# Design review: a nanobody against glutaredoxin

The starting design is a 116-residue nanobody (VHH) modelled against a glutaredoxin from Gammaproteobacteria, where it lies across a helical patch and the neighbouring strands. The structures are computed, and every binding outcome is judged from them rather than measured.

Target sequence: MRLTLFQRDHCHLCDLAYEVLVAAGVPDFDPVWIDGDAALEALYGMRIPVLRREDTAAELDWPFAADAVRQFLATS

Starting design: QLQLVESGGGLVQAGGSMRLSCAASGSISGYIMGWHRQAPGKQRELVAAIAGDRTAYDDSVKGRFTISRDNTKNTVYLQMNSLKVEDTAVYYCARYDFSYTVEIYWGQGTQVTVSS

Folding the sequences together gives this model.
Amino acid sequence: MRLTLFQRDHCHLCDLAYEVLVAAGVPDFDPVWIDGDAALEALYGMRIPVLRREDTAAELDWPFAADAVRQFLATS
Amino acid sequence: QLQLVESGGGLVQAGGSMRLSCAASGSISGYIMGWHRQAPGKQRELVAAIAGDRTAYDDSVKGRFTISRDNTKNTVYLQMNSLKVEDTAVYYCARYDFSYTVEIYWGQGTQVTVSS
């Protein structure tokens, strides 16, 4: 399963999201920094950090805890 | 290789409407899609973007332009209403791909000219 974490440089909430993903048992994801990309800033800038499943295009907005992440990944 | 082909541009009077289409040679389902434009002497700038059901717009077009998609036709649309001379530009379709870096696939563009 491919996962993307949309994030920003110098982002405390993004650091917390990383800790939550580790706690949820997610060992790997592709970090994508939105900084300087006009489309990504417009879509995600007020929502980061955002976890996206690349297989379904489903997104999970902050805040989220480990159990919410597990449920999100278990949904087909 | 993915190809994006814009169509629907042309000449229109200020206050008029126009609909652009972007036909993709491959699936757009699950991808972030966008419209950008480049006016003479200016840098290419975002017009609108769509991710799933979420949309975002540049302030200069908000309320006048609507981005939409039809995943079954692999097509993205830009409905442009209340056109202004300032909207004159080449309009480019874009698809964002996320592997380990952000990659953007661009169309060749379609000219929109708004006359007063």

Numbering runs sequentially along each chain, not by an antibody scheme. Residues belong to the binder unless marked as the target's.

Target L43 is surrounded by I32 of CDR1 and A49, A51 and A56 of CDR2, while framework L46 rests on target A38 and A39. In CDR3, F98 lies against target F6, V32 and L40, and Y96 hydrogen-bonds to target D37. The backbones of G30 and F98 hydrogen-bond to target R52 and R2, respectively. R54 of CDR2 forms salt bridges with target E59 and D61, close to the like charge of target R47.

## 1. I to Q at position 32

Mutating I to Q at position 32 brings a large predicted loss. I32 touches target L43 and Y44, whereas the glutamine candidate cannot be placed reliably. A polar amide probably suits this hydrophobic patch poorly, and I32 stays.

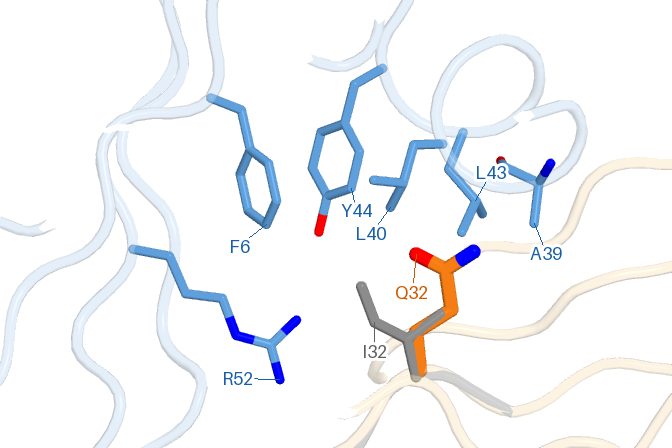
I to Q at position 32, laid onto the earlier pose, with the old side chain gray, the new one orange and target residues, including L43 and Y44, blue. Each close-up shows one of several predicted models, with close polar atoms joined by dashes; the discussion ignores those that don't recur across predictions.

## 2. V to I at position 102

Predicted affinity rises with V to I at position 102 in CDR3. Valine only grazes target V32, D37 and L40; isoleucine settles against target V32 and L40. Its extra carbon seems to close a hydrophobic gap, outweighing the contact I32 loses with target L43. The mutation is carried forward.

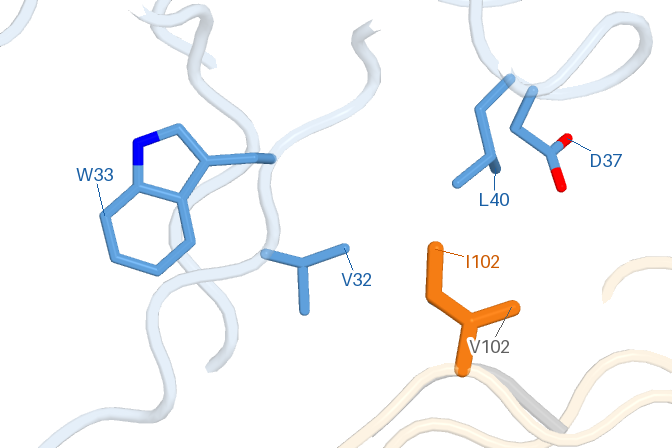
V to I at position 102, with target V32, D37 and L40.

## 3. A to E at position 51

With A to E at position 51 in CDR2, the candidate is a poorer predicted binder than the best design so far. Glutamate keeps alanine's contact with target L43 and adds a salt bridge to target R52, but approaches the negative target E59. I32 shifts from target R52 to target L43, and R54 loses its bridge to target E59. Crowding and repulsion may cost more than the new charge pair returns, so A51 remains.

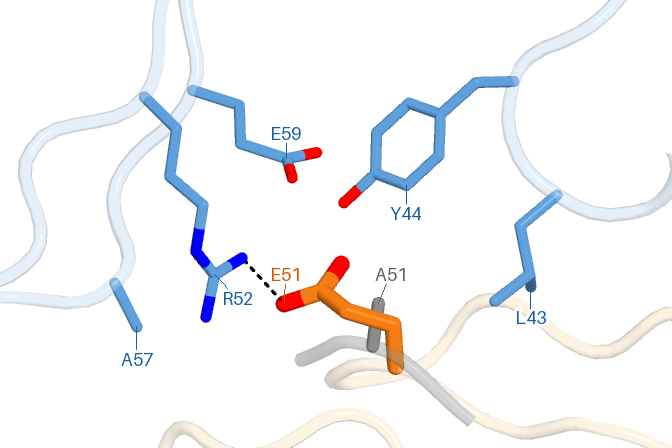
A to E at position 51, with target L43, R52 and E59.

## 4. I to Y at position 32

Predicted affinity falls sharply with I to Y at position 32. In the best design so far, I32 sits against target Y44 and R52; with tyrosine, no dependable binding pose emerges. The ring may be too bulky for this site, and it is not adopted.

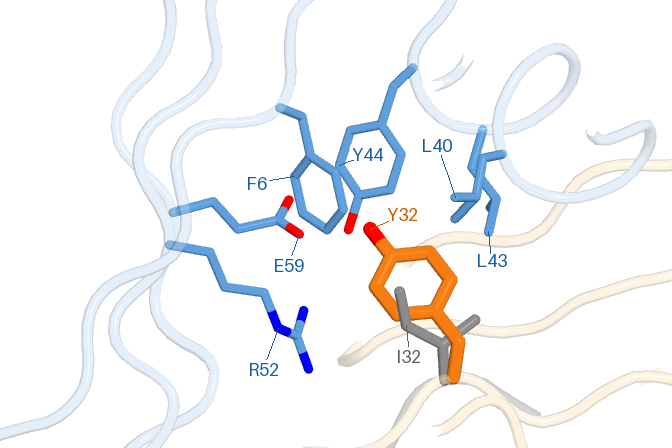
I to Y at position 32, laid onto the earlier pose beside target L43, Y44 and R52.

## 5. I to W at position 32

The candidate with I to W at position 32 is a far poorer predicted binder. Isoleucine's packing against target Y44 and R52 gives way to an uncertain placement. Tryptophan is largely nonpolar, which suggests that hydrophobicity cannot make up for unsuitable size and shape. Isoleucine is retained.

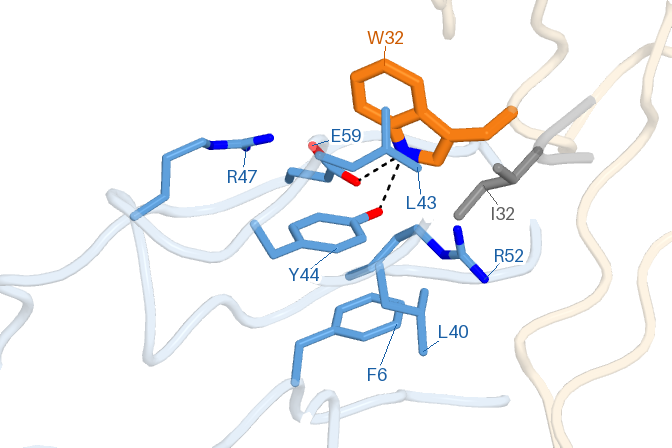
I to W at position 32, with target L43, Y44 and R52.

## 6. I to R at position 32

A large predicted loss follows I to R at position 32, and the mutation is dropped. The modelled complex is too uncertain to show what replaces isoleucine's contacts with target Y44 and R52. A long, charged side chain plausibly fits badly here, especially beside the positive target R52.

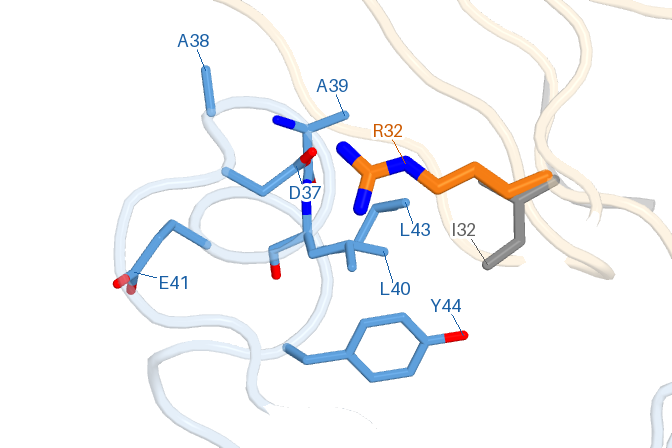
I to R at position 32, laid onto the earlier pose near target L40, L43 and Y44.

## 7. A to L at position 51

Predicted affinity is much lower with A to L at position 51. Leucine reaches target Y44 as well as target L43, but its neighbours suffer: I32 trades target R52 for target L43, A56 leaves target L43, and R54 loses its salt bridge to target D61. As with glutamate, a larger side chain appears to unsettle the surrounding interface. Alanine stays.

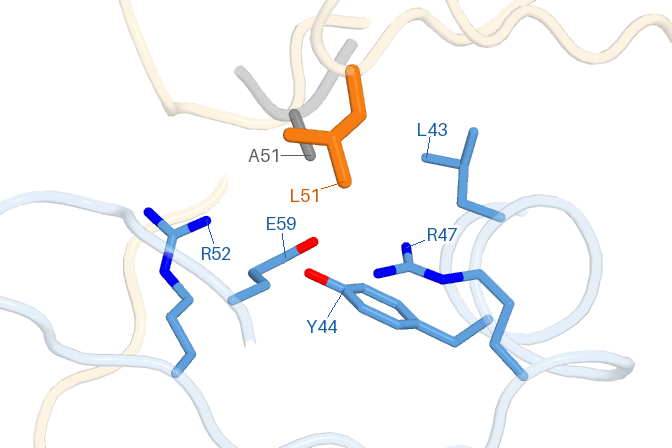
A to L at position 51, with target L43, Y44 and R52.

## 8. I to V at position 50

Changing I to V at position 50 in CDR2 leaves predicted affinity about level. Either residue only brushes target L43, so the trimmed carbon probably contributes little. R54 loses its salt bridge to target E59 at no evident cost. The design keeps I50.

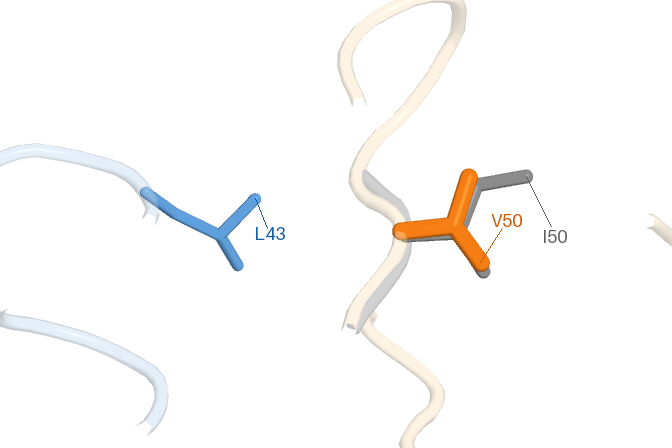
I to V at position 50, with target L43.

## 9. Y to F at position 31

Predicted affinity is essentially unchanged by Y to F at position 31 in CDR1. Both rings make only marginal contact with target R52, suggesting that the hydroxyl has little role at the interface. Y31 is kept.

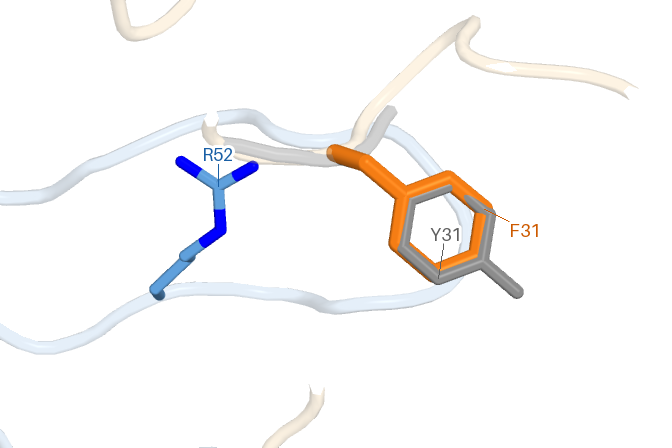
Y to F at position 31, with target R52.

## 10. S to L at position 99

The mutation S to L at position 99 in CDR3 gives a predicted loss. Serine lightly touches target R2 and D30, and leucine only the former. Elsewhere, F98 loses its backbone hydrogen bond to target R2 and I32 parts from target R52. The cost may therefore come indirectly, through a shift in how the loops sit. Serine remains.

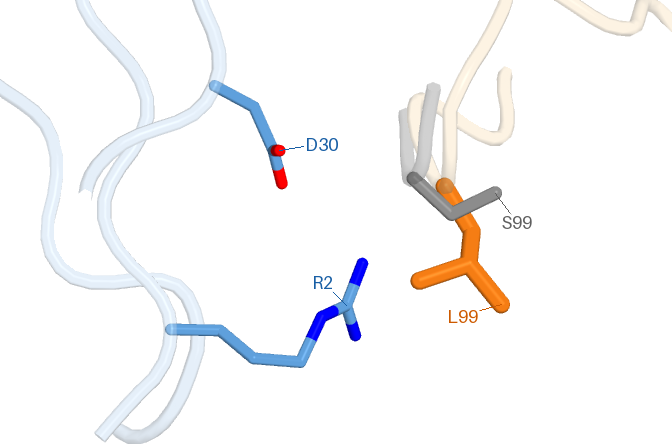
S to L at position 99, with target R2 and D30.

## 11. G to T at position 30

With G to T at position 30 in CDR1, the candidate is a better predicted binder. The backbone hydrogen bond to target R52 survives, and threonine adds packing against target T56 and A57. The likely benefit is that it covers surface that glycine, lacking a side chain, cannot reach. T30 joins I102 in the best design so far.

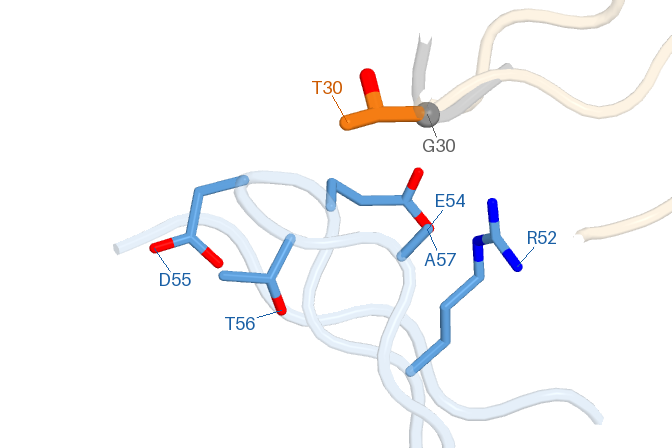
G to T at position 30, with target R52, T56 and A57.

## 12. T to G at position 101

Mutating T to G at position 101 in CDR3 yields a predicted gain. Threonine has no consistent contact with the target, glycine just skims target V32, and Y100 loses its packing against target D30, so the contacts do not explain the result. Glycine may permit a more favorable loop conformation. G101 is carried forward.

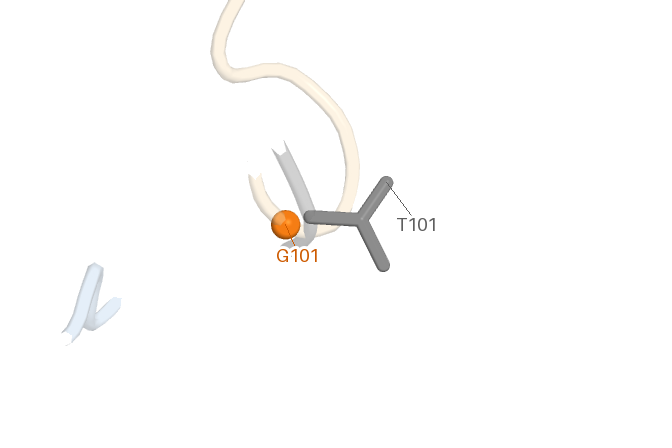
T to G at position 101, with no target residue near enough to draw.

## 13. F to W at position 98

Predicted affinity falls steeply with F to W at position 98. Phenylalanine nestles among target T4, F6, V32 and L40. Tryptophan gives up target T4 and L40 and hydrogen-bonds to target E54, while I32 moves from target R52 to target L43. The larger ring apparently fits less well, and the new bond does not compensate. F98 stays.

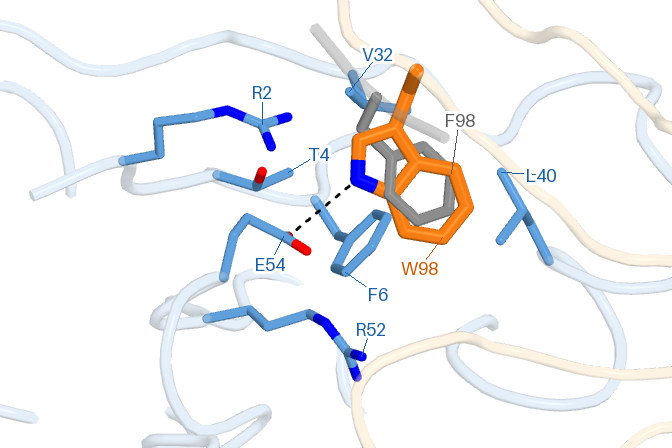
F to W at position 98, with target T4, F6, V32, L40 and E54.

## 14. F to R at position 98

The mutation F to R at position 98 makes a far poorer predicted binder and is set aside. Arginine abandons target T4, F6, V32 and L40, forming a salt bridge to target E54 and a backbone hydrogen bond to target R2. R54 regains its bridge to target E59, but S99 loses its bond to target R2 and I102 its contact with target D37. Polar links again seem a weak substitute for hydrophobic packing.

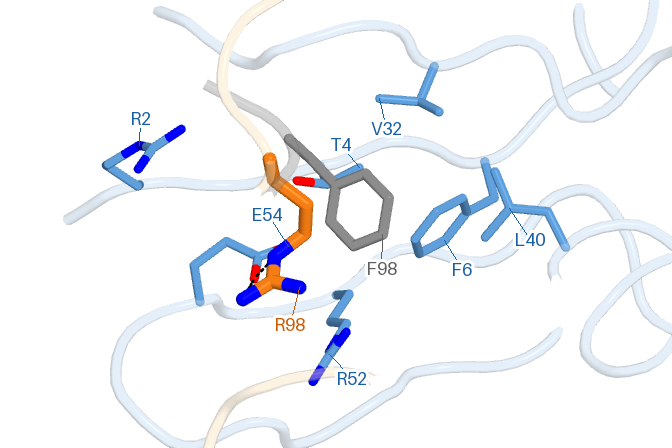
F to R at position 98, with target R2, F6, V32 and E54.

## 15. A to Y at position 49

Changing A to Y at position 49 in CDR2 causes a large predicted loss. Alanine lies directly against target L43, while the tyrosine candidate finds no trustworthy pose. There is probably no room for a ring at such close range, and A49 is retained.

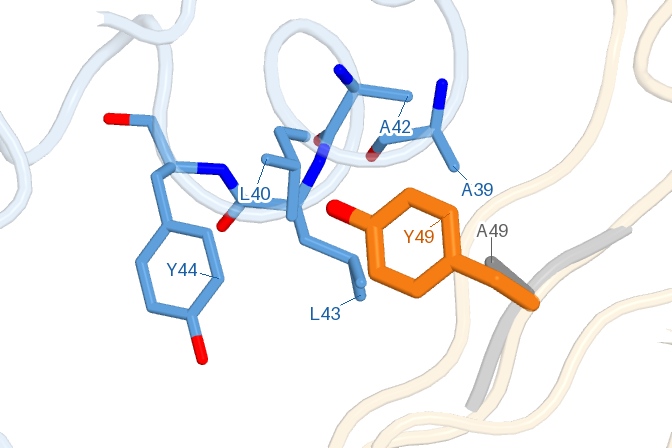
A to Y at position 49, laid onto the earlier pose near target A39, A42 and L43.

## 16. S to L at position 99

In a design now carrying T30 and G101, S to L at position 99 leaves predicted affinity about the same. Serine here hydrogen-bonds to target R2, and leucine packs against that residue instead. The F98 backbone bond lost in candidate 10 is already absent, and I32 keeps its contact with target R52, which may explain the milder result. S99 stays.

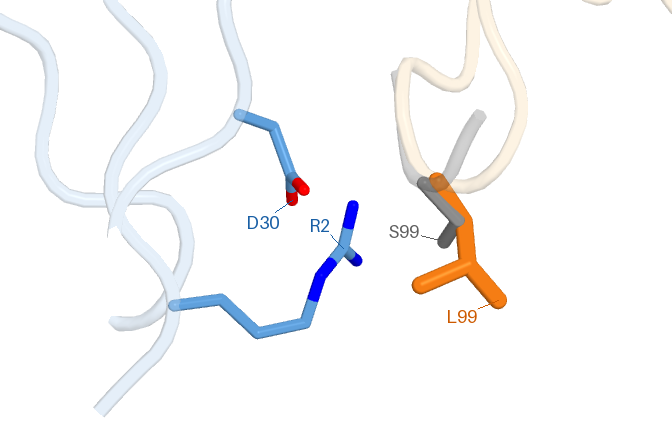
S to L at position 99, beside target R2 and D30.

## 17. G to V at position 101

Predicted affinity is lower with G to V at position 101. Glycine's faint contact with target V32 disappears, as does the hydrogen bond from S99 to target R2. Valine, like the original threonine, branches next to the backbone and may restrict the loop's shape. Glycine is kept.

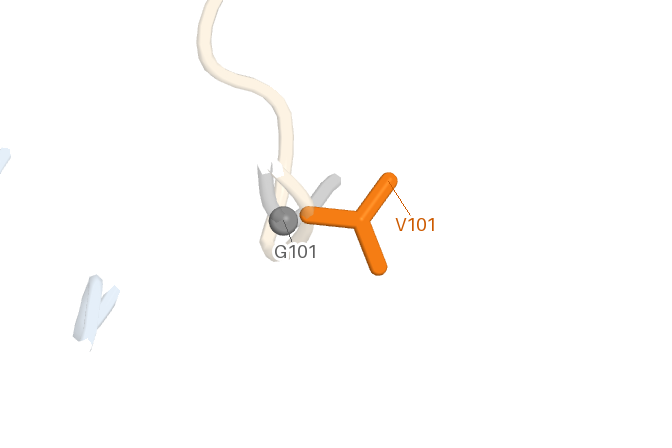
G to V at position 101, with no target residue near enough to draw.

## 18. T to I at position 55

The candidate with T to I at position 55 in CDR2 is a comparable predicted binder. Both side chains scarcely reach target L43, which may be why polarity matters little here. R54 recovers its salt bridge to target E59 without apparent benefit, and T55 remains.

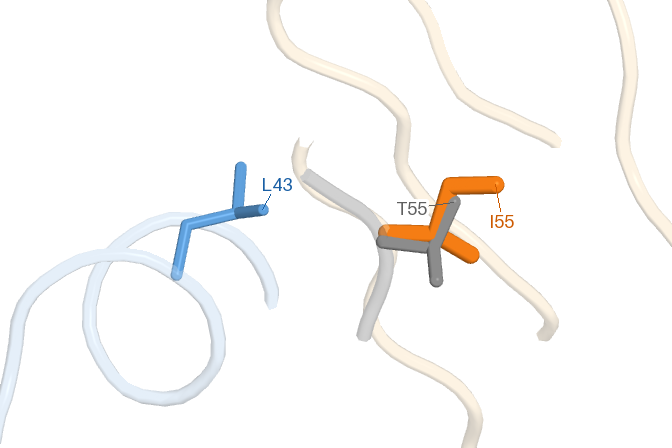
T to I at position 55, with target L43.

## 19. S to H at position 99

Predicted affinity holds steady with S to H at position 99. Histidine preserves serine's hydrogen bond to target R2 and also leans against it. Extra contact with a flexible arginine may be worth little, and the mutation is not carried forward.

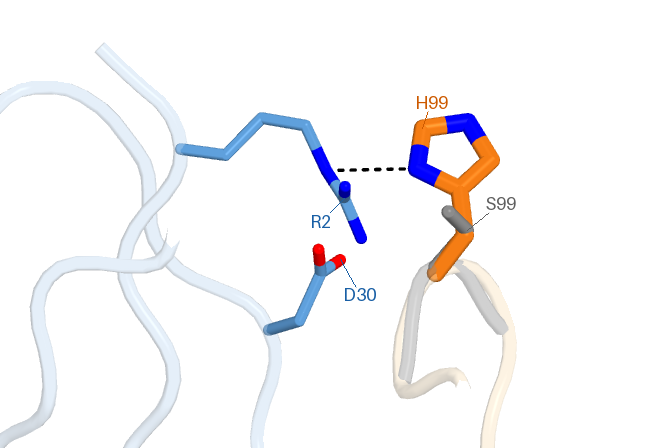
S to H at position 99, with target R2 and D30.

## The final design

The best design overall is candidate 12, which combines V to I at position 102, G to T at position 30 and T to G at position 101. Its predicted affinity is far higher than that of the starting design, and its interface is modelled with confidence.

Final sequence: QLQLVESGGGLVQAGGSMRLSCAASGSISTYIMGWHRQAPGKQRELVAAIAGDRTAYDDSVKGRFTISRDNTKNTVYLQMNSLKVEDTAVYYCARYDFSYGIEIYWGQGTQVTVSS

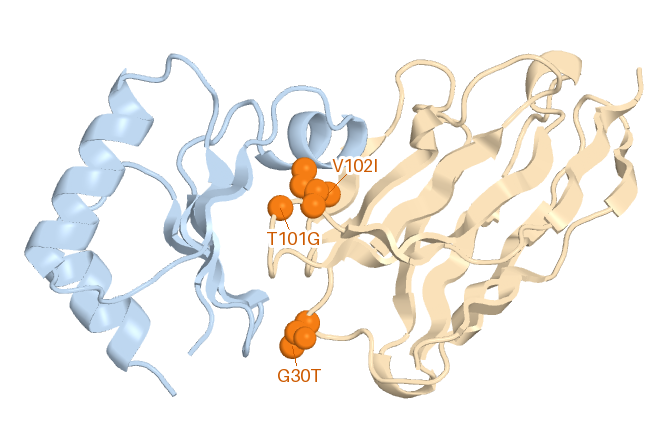
The whole final complex, with the target pale blue, the binder pale orange and the side chains that differ from the start as orange spheres.

## What this target wants from a binder

The predictions favor closely fitted hydrophobic side chains: phenylalanine at 98 against target T4, F6, V32 and L40, isoleucine at 102 against target V32 and L40, and isoleucine at 32 against target Y44 and R52. Beside target L43, alanine is preferred at 49 and 51 over the larger residues tried. Threonine at 30 extends the interface to target T56, and glycine at 101 probably helps through loop shape.

The final model also has salt bridges from R54 to target D61 and from D97 to target R2, though no candidate mutates either binder residue. Positions 31, 50 and 55 tolerate the mutations tried, and tolerance at 99 depends on the rest of the design.

The predictions argue against polar, charged or aromatic replacements at 32, added bulk at 49 and 51, and threonine or valine at 101. They also disfavor trading the hydrophobic fit of F98 for a hydrogen bond or salt bridge to target E54.